How does a small protein grip a surface where charged and oily side chains sit side by side? This site on a RelE/ParE family toxin, from a type II toxin-antitoxin system of a Planctomycetota bacterium, offers a strand edge beside helices studded with arginines, glutamates and aromatic rings.

The target sequence: MTTAYRLTPKAREGFHRIAFYVEERFGREVAERVVTDLENGFELLARNPDIGHRREDLTPDERVLFWSVGPTLIAYRSNPEWLEVLFVERGDIDWERLLTERLD

The starting binder: MRRRYIIRWLESVIRALDSMSEPRASATLPGGYIVDLSDLADDMRFLGLDADEVDEDEAETDEEMVEALRRAARRNLERLRAAR

Structure prediction before any mutation:
């Protein structure tokens, strides 16, 4: 049963923030496409939780995997019942600090 | 403004709440996205929507929470559609 997913509070905030940023910068049509691509990414990861990559430079937690959708990086974990999306943020932010403050 | 994204989100929320056979503490949105009801209220507030009638501390049952969320989602959707 790996077709369901949840977003943590920080992941939901990041997702909404990205949608707002893209709409303000590039308009409604681009924002809707980016949102759809992210949602498709979550669904893909829920079906294929092992396709992400480890980033030991960002976190020592080997269960945390990463997947890119355009300029957006998704940090997630998998468990037997659902995919847990931990963070959804632009790839160019300070991920080491984000993960240290939130995972430790 | 950010109307189309928020309208689409609200429509998904209403559809999920309306499709529940029994009140539950979480909703399932399209694509297998599971969200706790209290988190939906928080998302409304984060999005700048009116969620004042959704009082998680005063809701005594899942049914009360579902109804409050449904009313808030519908009211916000009507406001956004009217502003276009």
């Amino acid at each position: 049963m790996t077709t369901a997913y949840r977003l943590t509070p920080k992941a939901r905030e990041g997702f909404h923030r990205i949608a707002f940023y893209v709409e303000e910068r590039f308009g409604r049509e681009v924002a809707e496409r980016v949102v759809t691509d992210l949602e498709n990414g979550f669904e893909l990861l829920a079906r294929n939780p092992d396709i992400g990559h480890r980033r030991e430079d960002l976190t020592p937690d080997e269960r945390v995997l990463f997947w890119s959708v355009g300029p957006t990086l998704i940090a997630y974990r998998s468990n037997p019942e659902w995919l847990e999306v931990l963070f959804v943020e632009r790839g160019d932010i300070d991920w080491e600090r984000l993960l240290t403050e939130r995972l430790d | 403004m950010r109307r189309r994204y928020i309208i689409r989100w609200l429509e998904s929320v209403i559809r999920a709440l309306d499709s529940m056979s029994e009140p539950r503490a979480s909703a399932t949105l399209p694509g297998g996205y599971i969200v706790d009801l209290s988190d939906l209220a928080d998302d409304m507030r984060f999005l700048g929507l009116d969620a004042d009638e959704v009082d998680e501390d005063e809701a005594e049952t899942d049914e009360e929470m579902v109804e409050a969320l449904r009313r808030a989602a519908r009211r916000n959707l009507e406001r956004l559609r009217a502003a276009r």

All structures and binding effects here are computed by a model, not measured. Each trial makes swaps in the parent sequence, the best binder so far, and only improvements are carried forward. Residues belong to the binder unless marked as the target's.

What does R2->I + D36->R + D39->Q do? R2 rests on target F20, while D36 and D39 form salt bridges with target R6 and R12. The trio is predicted to diminish binding sharply, leaving no reliable placement for the binder. Removing acids that face arginines is a plausible cause.

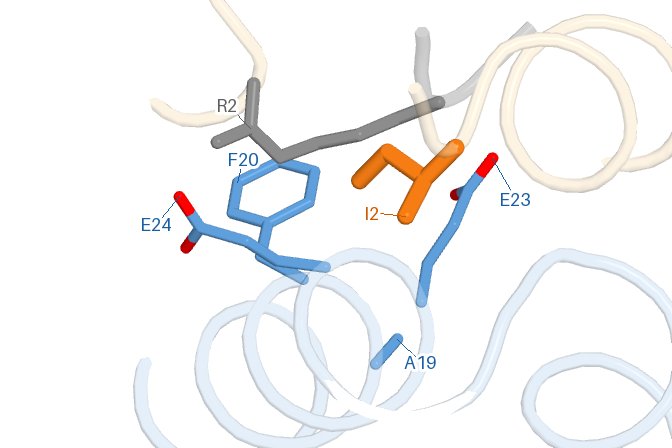
R2->I overlaid on the earlier pose near target F20 and E23, with the old side chain gray, the new one orange and target residues blue. Here and below, any dashes link polar atoms that lie close in one sampled model; the discussion ignores those that don't recur across predictions.

How does G32->A fare? G32 makes a backbone hydrogen bond with target Y5. The swap is predicted to diminish binding. The binder shifts, and both position 32 and I34 lose their pairing with target Y5, suggesting that this spot needs glycine's size or flexibility.

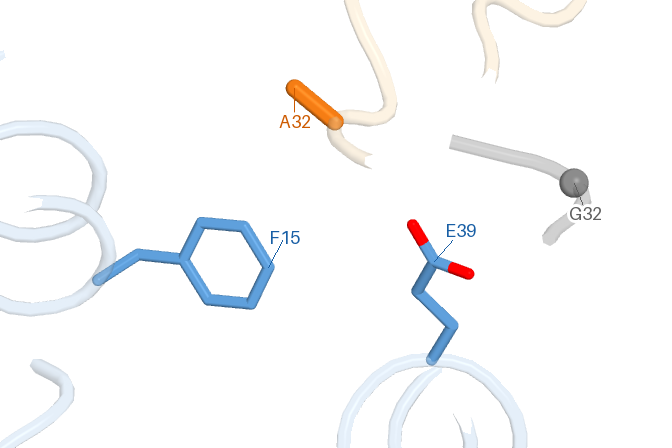
G32->A near target F15 and E39, with the old binder overlaid on the new pose.

What about R2->K + S26->I + D43->E? R2 touches target F20, S26 grazes target R6, and D43 forms a salt bridge with target R12. Predicted binding diminishes. No dependable pose emerges to show which swap is responsible.

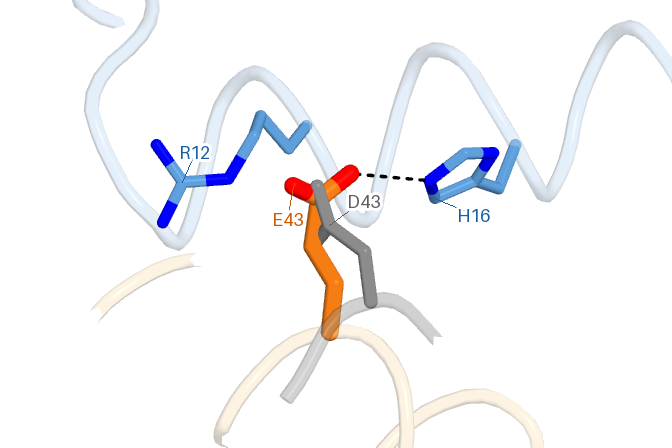
D43->E beside target R12 and H16.

What happens with the charge reversal R4->D? R4 lies against target R28, another positive residue. This swap is predicted to boost binding and enters the parent sequence. Relief of that repulsion probably explains it, although D4 now sits near a like charge, target E23.

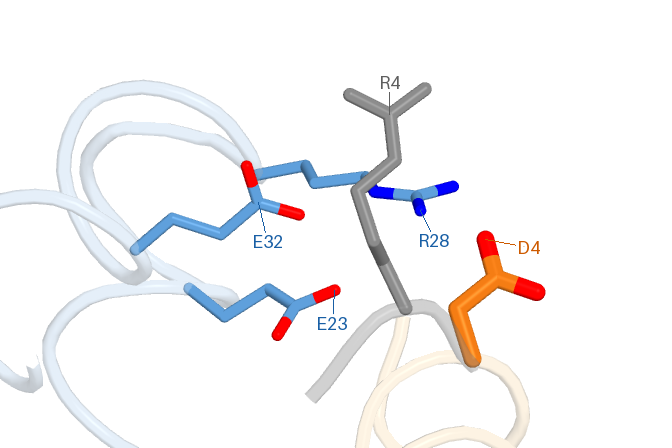
R4->D with target E23, R28 and E32.

Does R2->K + I6->L + D42->E matter? R2 and I6 lean on target F20, and D42 skims target R12. Together the swaps are predicted to diminish binding. K2 and L6 still meet target F20, and E42 gains a salt bridge with target R12, so the contacts do not explain the loss.

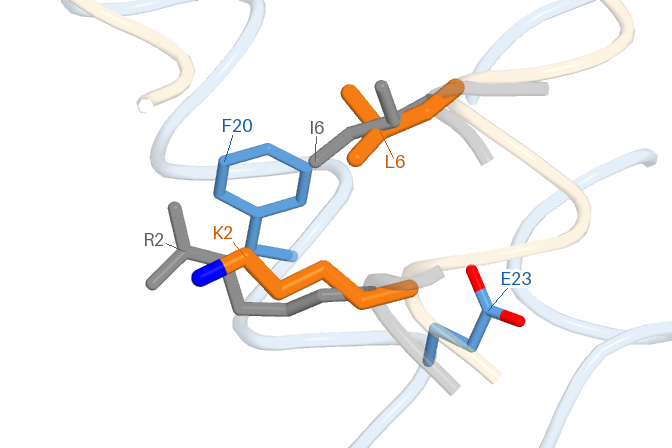
R2->K + I6->L near target F20 and E23.

What follows from Y33->Q? Y33 lies across target Y5 and L7. Predicted binding diminishes steeply. Q33 keeps those neighbours, but G32 loses its backbone bond to target Y5, so the ring may steady the strand in this parent sequence.

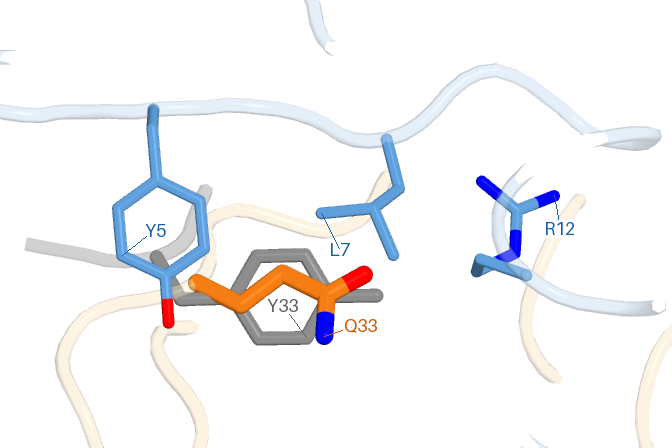
Y33->Q with target Y5, L7 and R12.

And the combination R2->G + D4->E + Y33->Q? R2 contacts target F20, D4 is near target E23, and Y33 covers target Y5 and L7. This set is predicted to boost binding, and all three swaps join the parent sequence. G2 makes only glancing contact, Q33 keeps the ring's partners, and E4 settles against target E23 and R28. Target E23 trades a salt bridge with R8 for hydrogen bonds to the backbone of R3, E4 and Y5, while Y5 reaches target V35. The target's glutamate appears to cap the start of the binder's first helix, which may offset any cost of Q33.

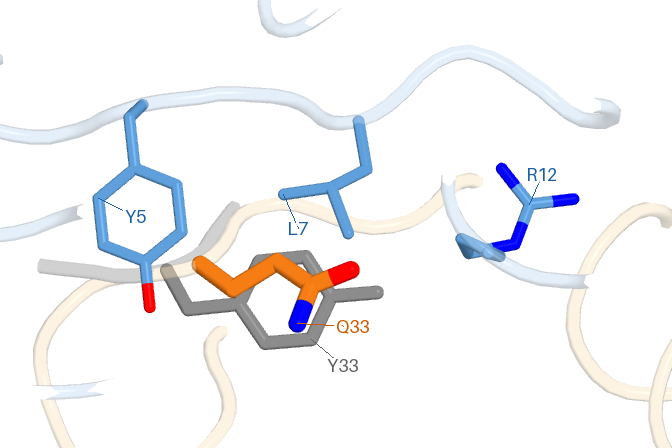
Y33->Q beside target Y5, L7 and R12.

Does A59->L make a difference? A59 sits in a loop with no lasting target contact. Predicted binding is essentially unchanged, and A59 stays. Leucine finds no steady partner either.

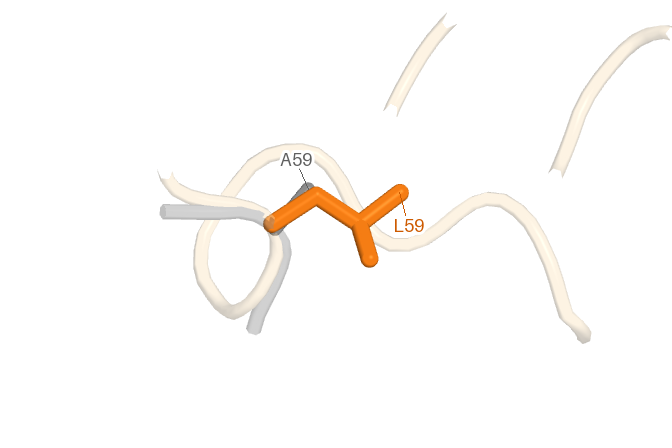
A59->L, with no target residue close enough to draw.

How about F46->Y + A59->L + D62->N? Of these, only F46 engages the target, at its E13 and H16. The prediction hardly moves, so the parent sequence stands. Y46 keeps the same contacts, suggesting that either ring serves.

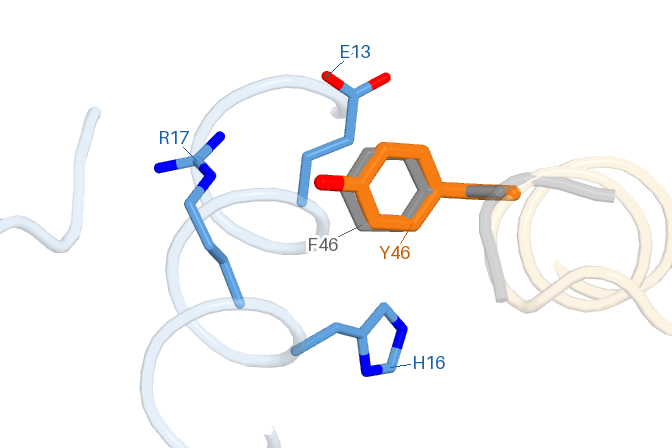
F46->Y with target E13, H16 and R17.

What comes of Y5->R + I34->V + F46->R? Y5 hydrogen-bonds to target H16 and nestles against target A19 and V35. I34 pairs with the target strand, and F46 covers target E13 and H16. The swaps are predicted to diminish binding greatly, and no trustworthy pose remains. Arginines probably replace these packed rings poorly.

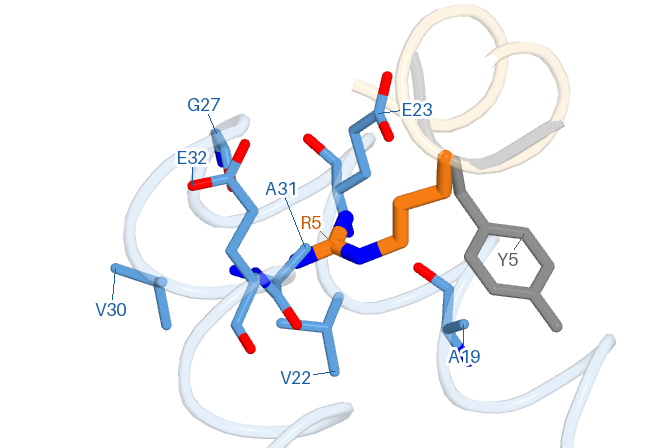
Y5->R overlaid on the earlier pose near target A19, E23 and E32.

What is the effect of I34->T + D43->F + F46->R? I34 touches target A4 and R6, D43 links target R12 and H16, and F46 rests on target E13 and H16. Predicted binding is greatly diminished. The pose is uncertain, but losing an acid and adding a base near target R12 is likely unfavorable.

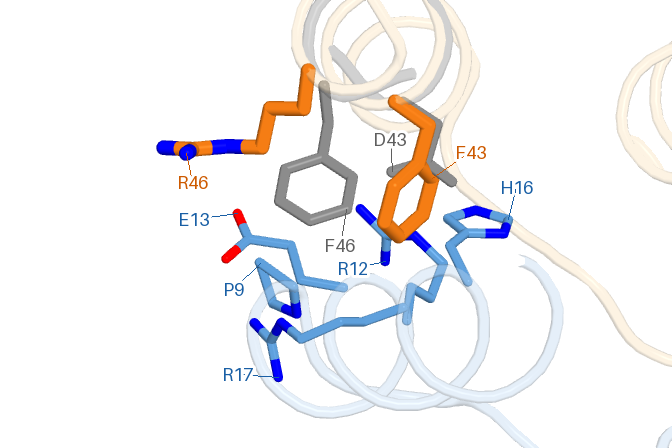
F46->R + D43->F overlaid on the earlier pose near target R12, E13 and H16.

Where does Y5->F + R8->G + G32->L lead? Y5 hydrogen-bonds to target H16, R8 forms a salt bridge with target E32, and G32 pairs with target Y5. These swaps are predicted to diminish binding severely. The binder docks differently, with F5 on target F26 and V30, and G8 and L32 disengaged. Bulk at position 32 may again contribute.

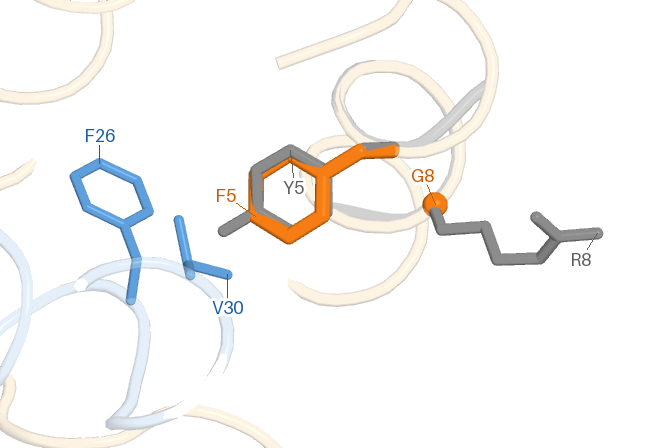
Y5->F + R8->G with target F26 and V30, the old binder overlaid on the new pose.

What does D42->H + F46->Y + E78->R change? D42 and E78 have no steady target partners, while F46 meets target E13 and H16. Predicted binding stays about level, and nothing is kept. Y46 preserves the ring's contacts, and H42 adds a hydrogen bond to target E13 without evident net benefit.

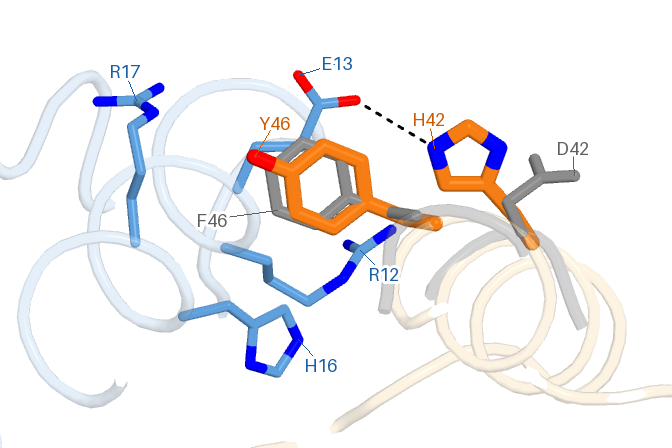
F46->Y + D42->H near target R12, E13, H16 and R17.

How does I6->A + M20->Q + D42->H compare? I6 presses on target F20, whereas M20 and D42 lack stable target contacts. The combination is predicted to boost binding and becomes the parent sequence. A6 only brushes target F20, Q20 stays off the interface, and H42 bonds to target E13. That bond also appeared in the previous trial, so the contacts leave the gain unexplained.

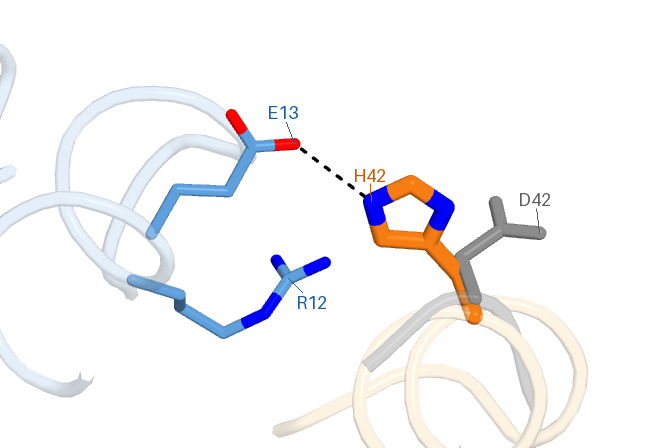
D42->H beside target R12 and E13.

What happens with I34->Y + V35->W + F46->T? I34 lies along the target strand, V35 grazes target R12, and F46 sits on target E13 and H16. Predicted binding diminishes sharply, with no convincing pose. Crowding the strand and removing the ring could both contribute.

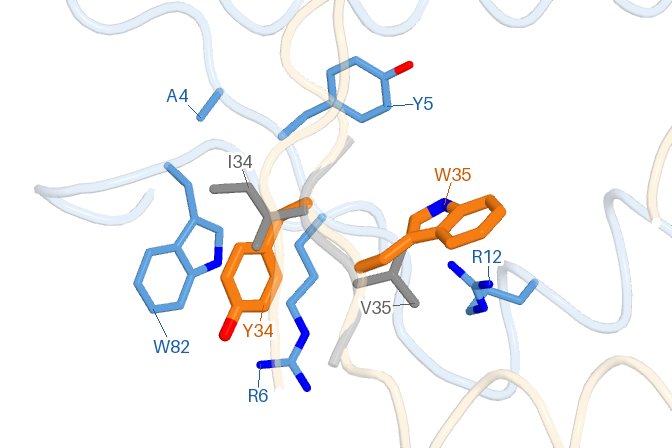
I34->Y + V35->W overlaid on the earlier pose near target A4, Y5, R6 and R12.

And R8->A + I34->L + F46->S? R8 now pairs with target E39, I34 contacts target A4, Y5 and R6, and F46 touches target E13 and H16. The set is predicted to diminish binding heavily. L34 keeps the strand contacts, but A8 loses the salt bridge, S46 scarcely reaches target H16, and W9 and D43 release that histidine. The damage probably lies on the helical side of the interface.

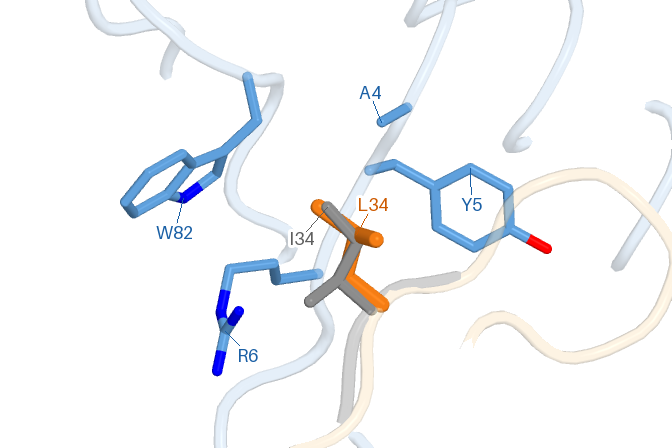
I34->L with target A4, Y5 and R6.

What results from E4->D + W9->T + L47->V? E4 meets target E23 and R28, W9 leans on target H16, and L47 spans target H16 and F20. Predicted binding diminishes greatly. T9 and V47 largely lose contact, and target E23 leaves the helix backbone to pair with R8 again. Lost packing and a lost cap are both plausible causes.

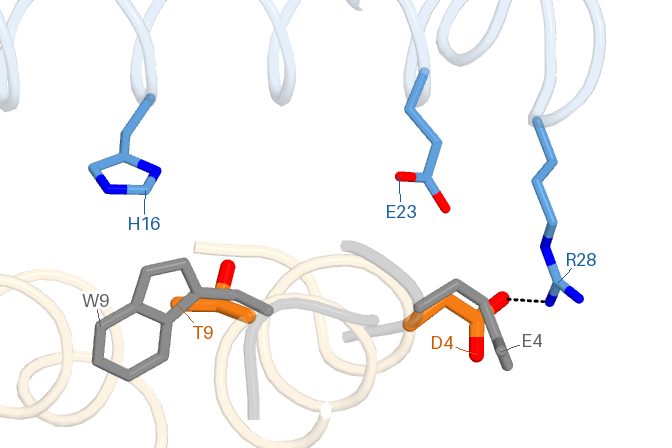
E4->D + W9->T near target H16, E23 and R28, with the old binder overlaid on the new pose.

What does removing a hydroxyl with Y5->F do? Y5 hydrogen-bonds to target H16 and fits among target A19, F20 and V35. The swap is predicted to diminish binding. F5 retains the packing but loses that bond, while W9's contact and D43's hydrogen bond with target H16 also vanish. The hydroxyl seems to organize this cluster.

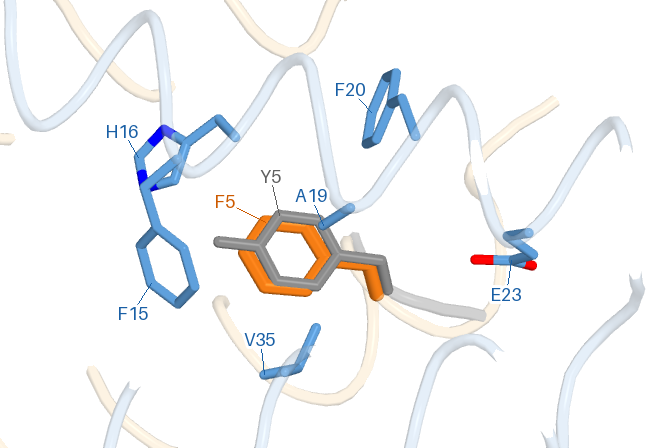
Y5->F among target H16, A19, F20 and V35.

How does D36->P + H42->R + D43->E fare? D36 pairs with target R6, H42 with target E13, and D43 with target R12 and H16. The swaps are predicted to diminish binding strongly, and the binder cannot be placed reliably. Proline removes a charge and may distort the strand, while R42 could repel target R12.

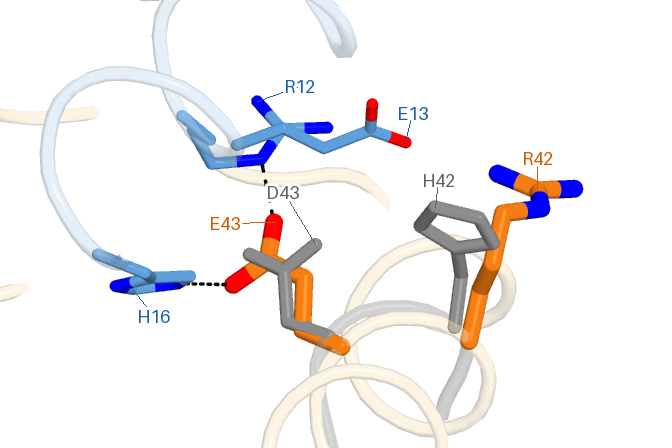
D43->E + H42->R near target R12, E13 and H16.

The best design overall carries R2->G + R4->E + I6->A + M20->Q + Y33->Q + D42->H. It is predicted to bind far better than the start, with a confidently modelled interface.

Its sequence: MGREYAIRWLESVIRALDSQSEPRASATLPGGQIVDLSDLAHDMRFLGLDADEVDEDEAETDEEMVEALRRAARRNLERLRAAR

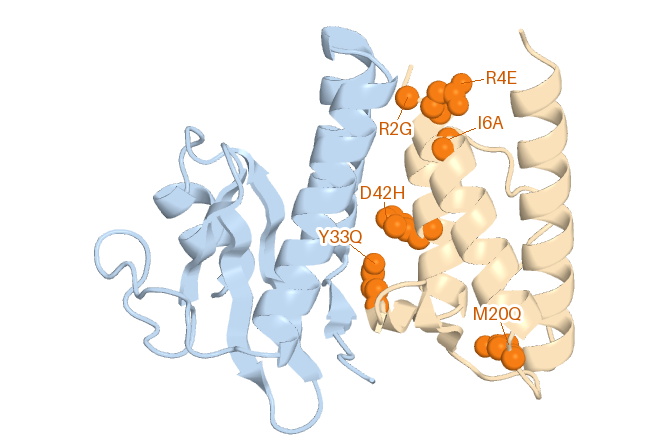
The final complex, with the target pale blue, the binder pale orange and side chains that differ from the start as orange spheres.

What does this target want? The predictions favor surrounding target H16 with tyrosine at binder position 5, a ring such as phenylalanine or tyrosine at 46, and the large nonpolar W9 and L47. They favor acids facing the target's arginines: D36 for target R6, and D39 and D43 for target R12. Apart from Y5, these preferences are inferred from combined swaps.

Backbone contacts appear to matter too. G32 and a hydrophobic I34 pair with the target's strand edge, while a first helix with G2 just ahead of it and E4 near its start offers its backbone to target E23. The predictions argue against a positive charge at 4, a side chain at 32, small or basic residues at 46, and removing the aspartates that face the target's arginines. Glutamine at 33 calls for caution, since it is favored only alongside the swaps at 2 and 4.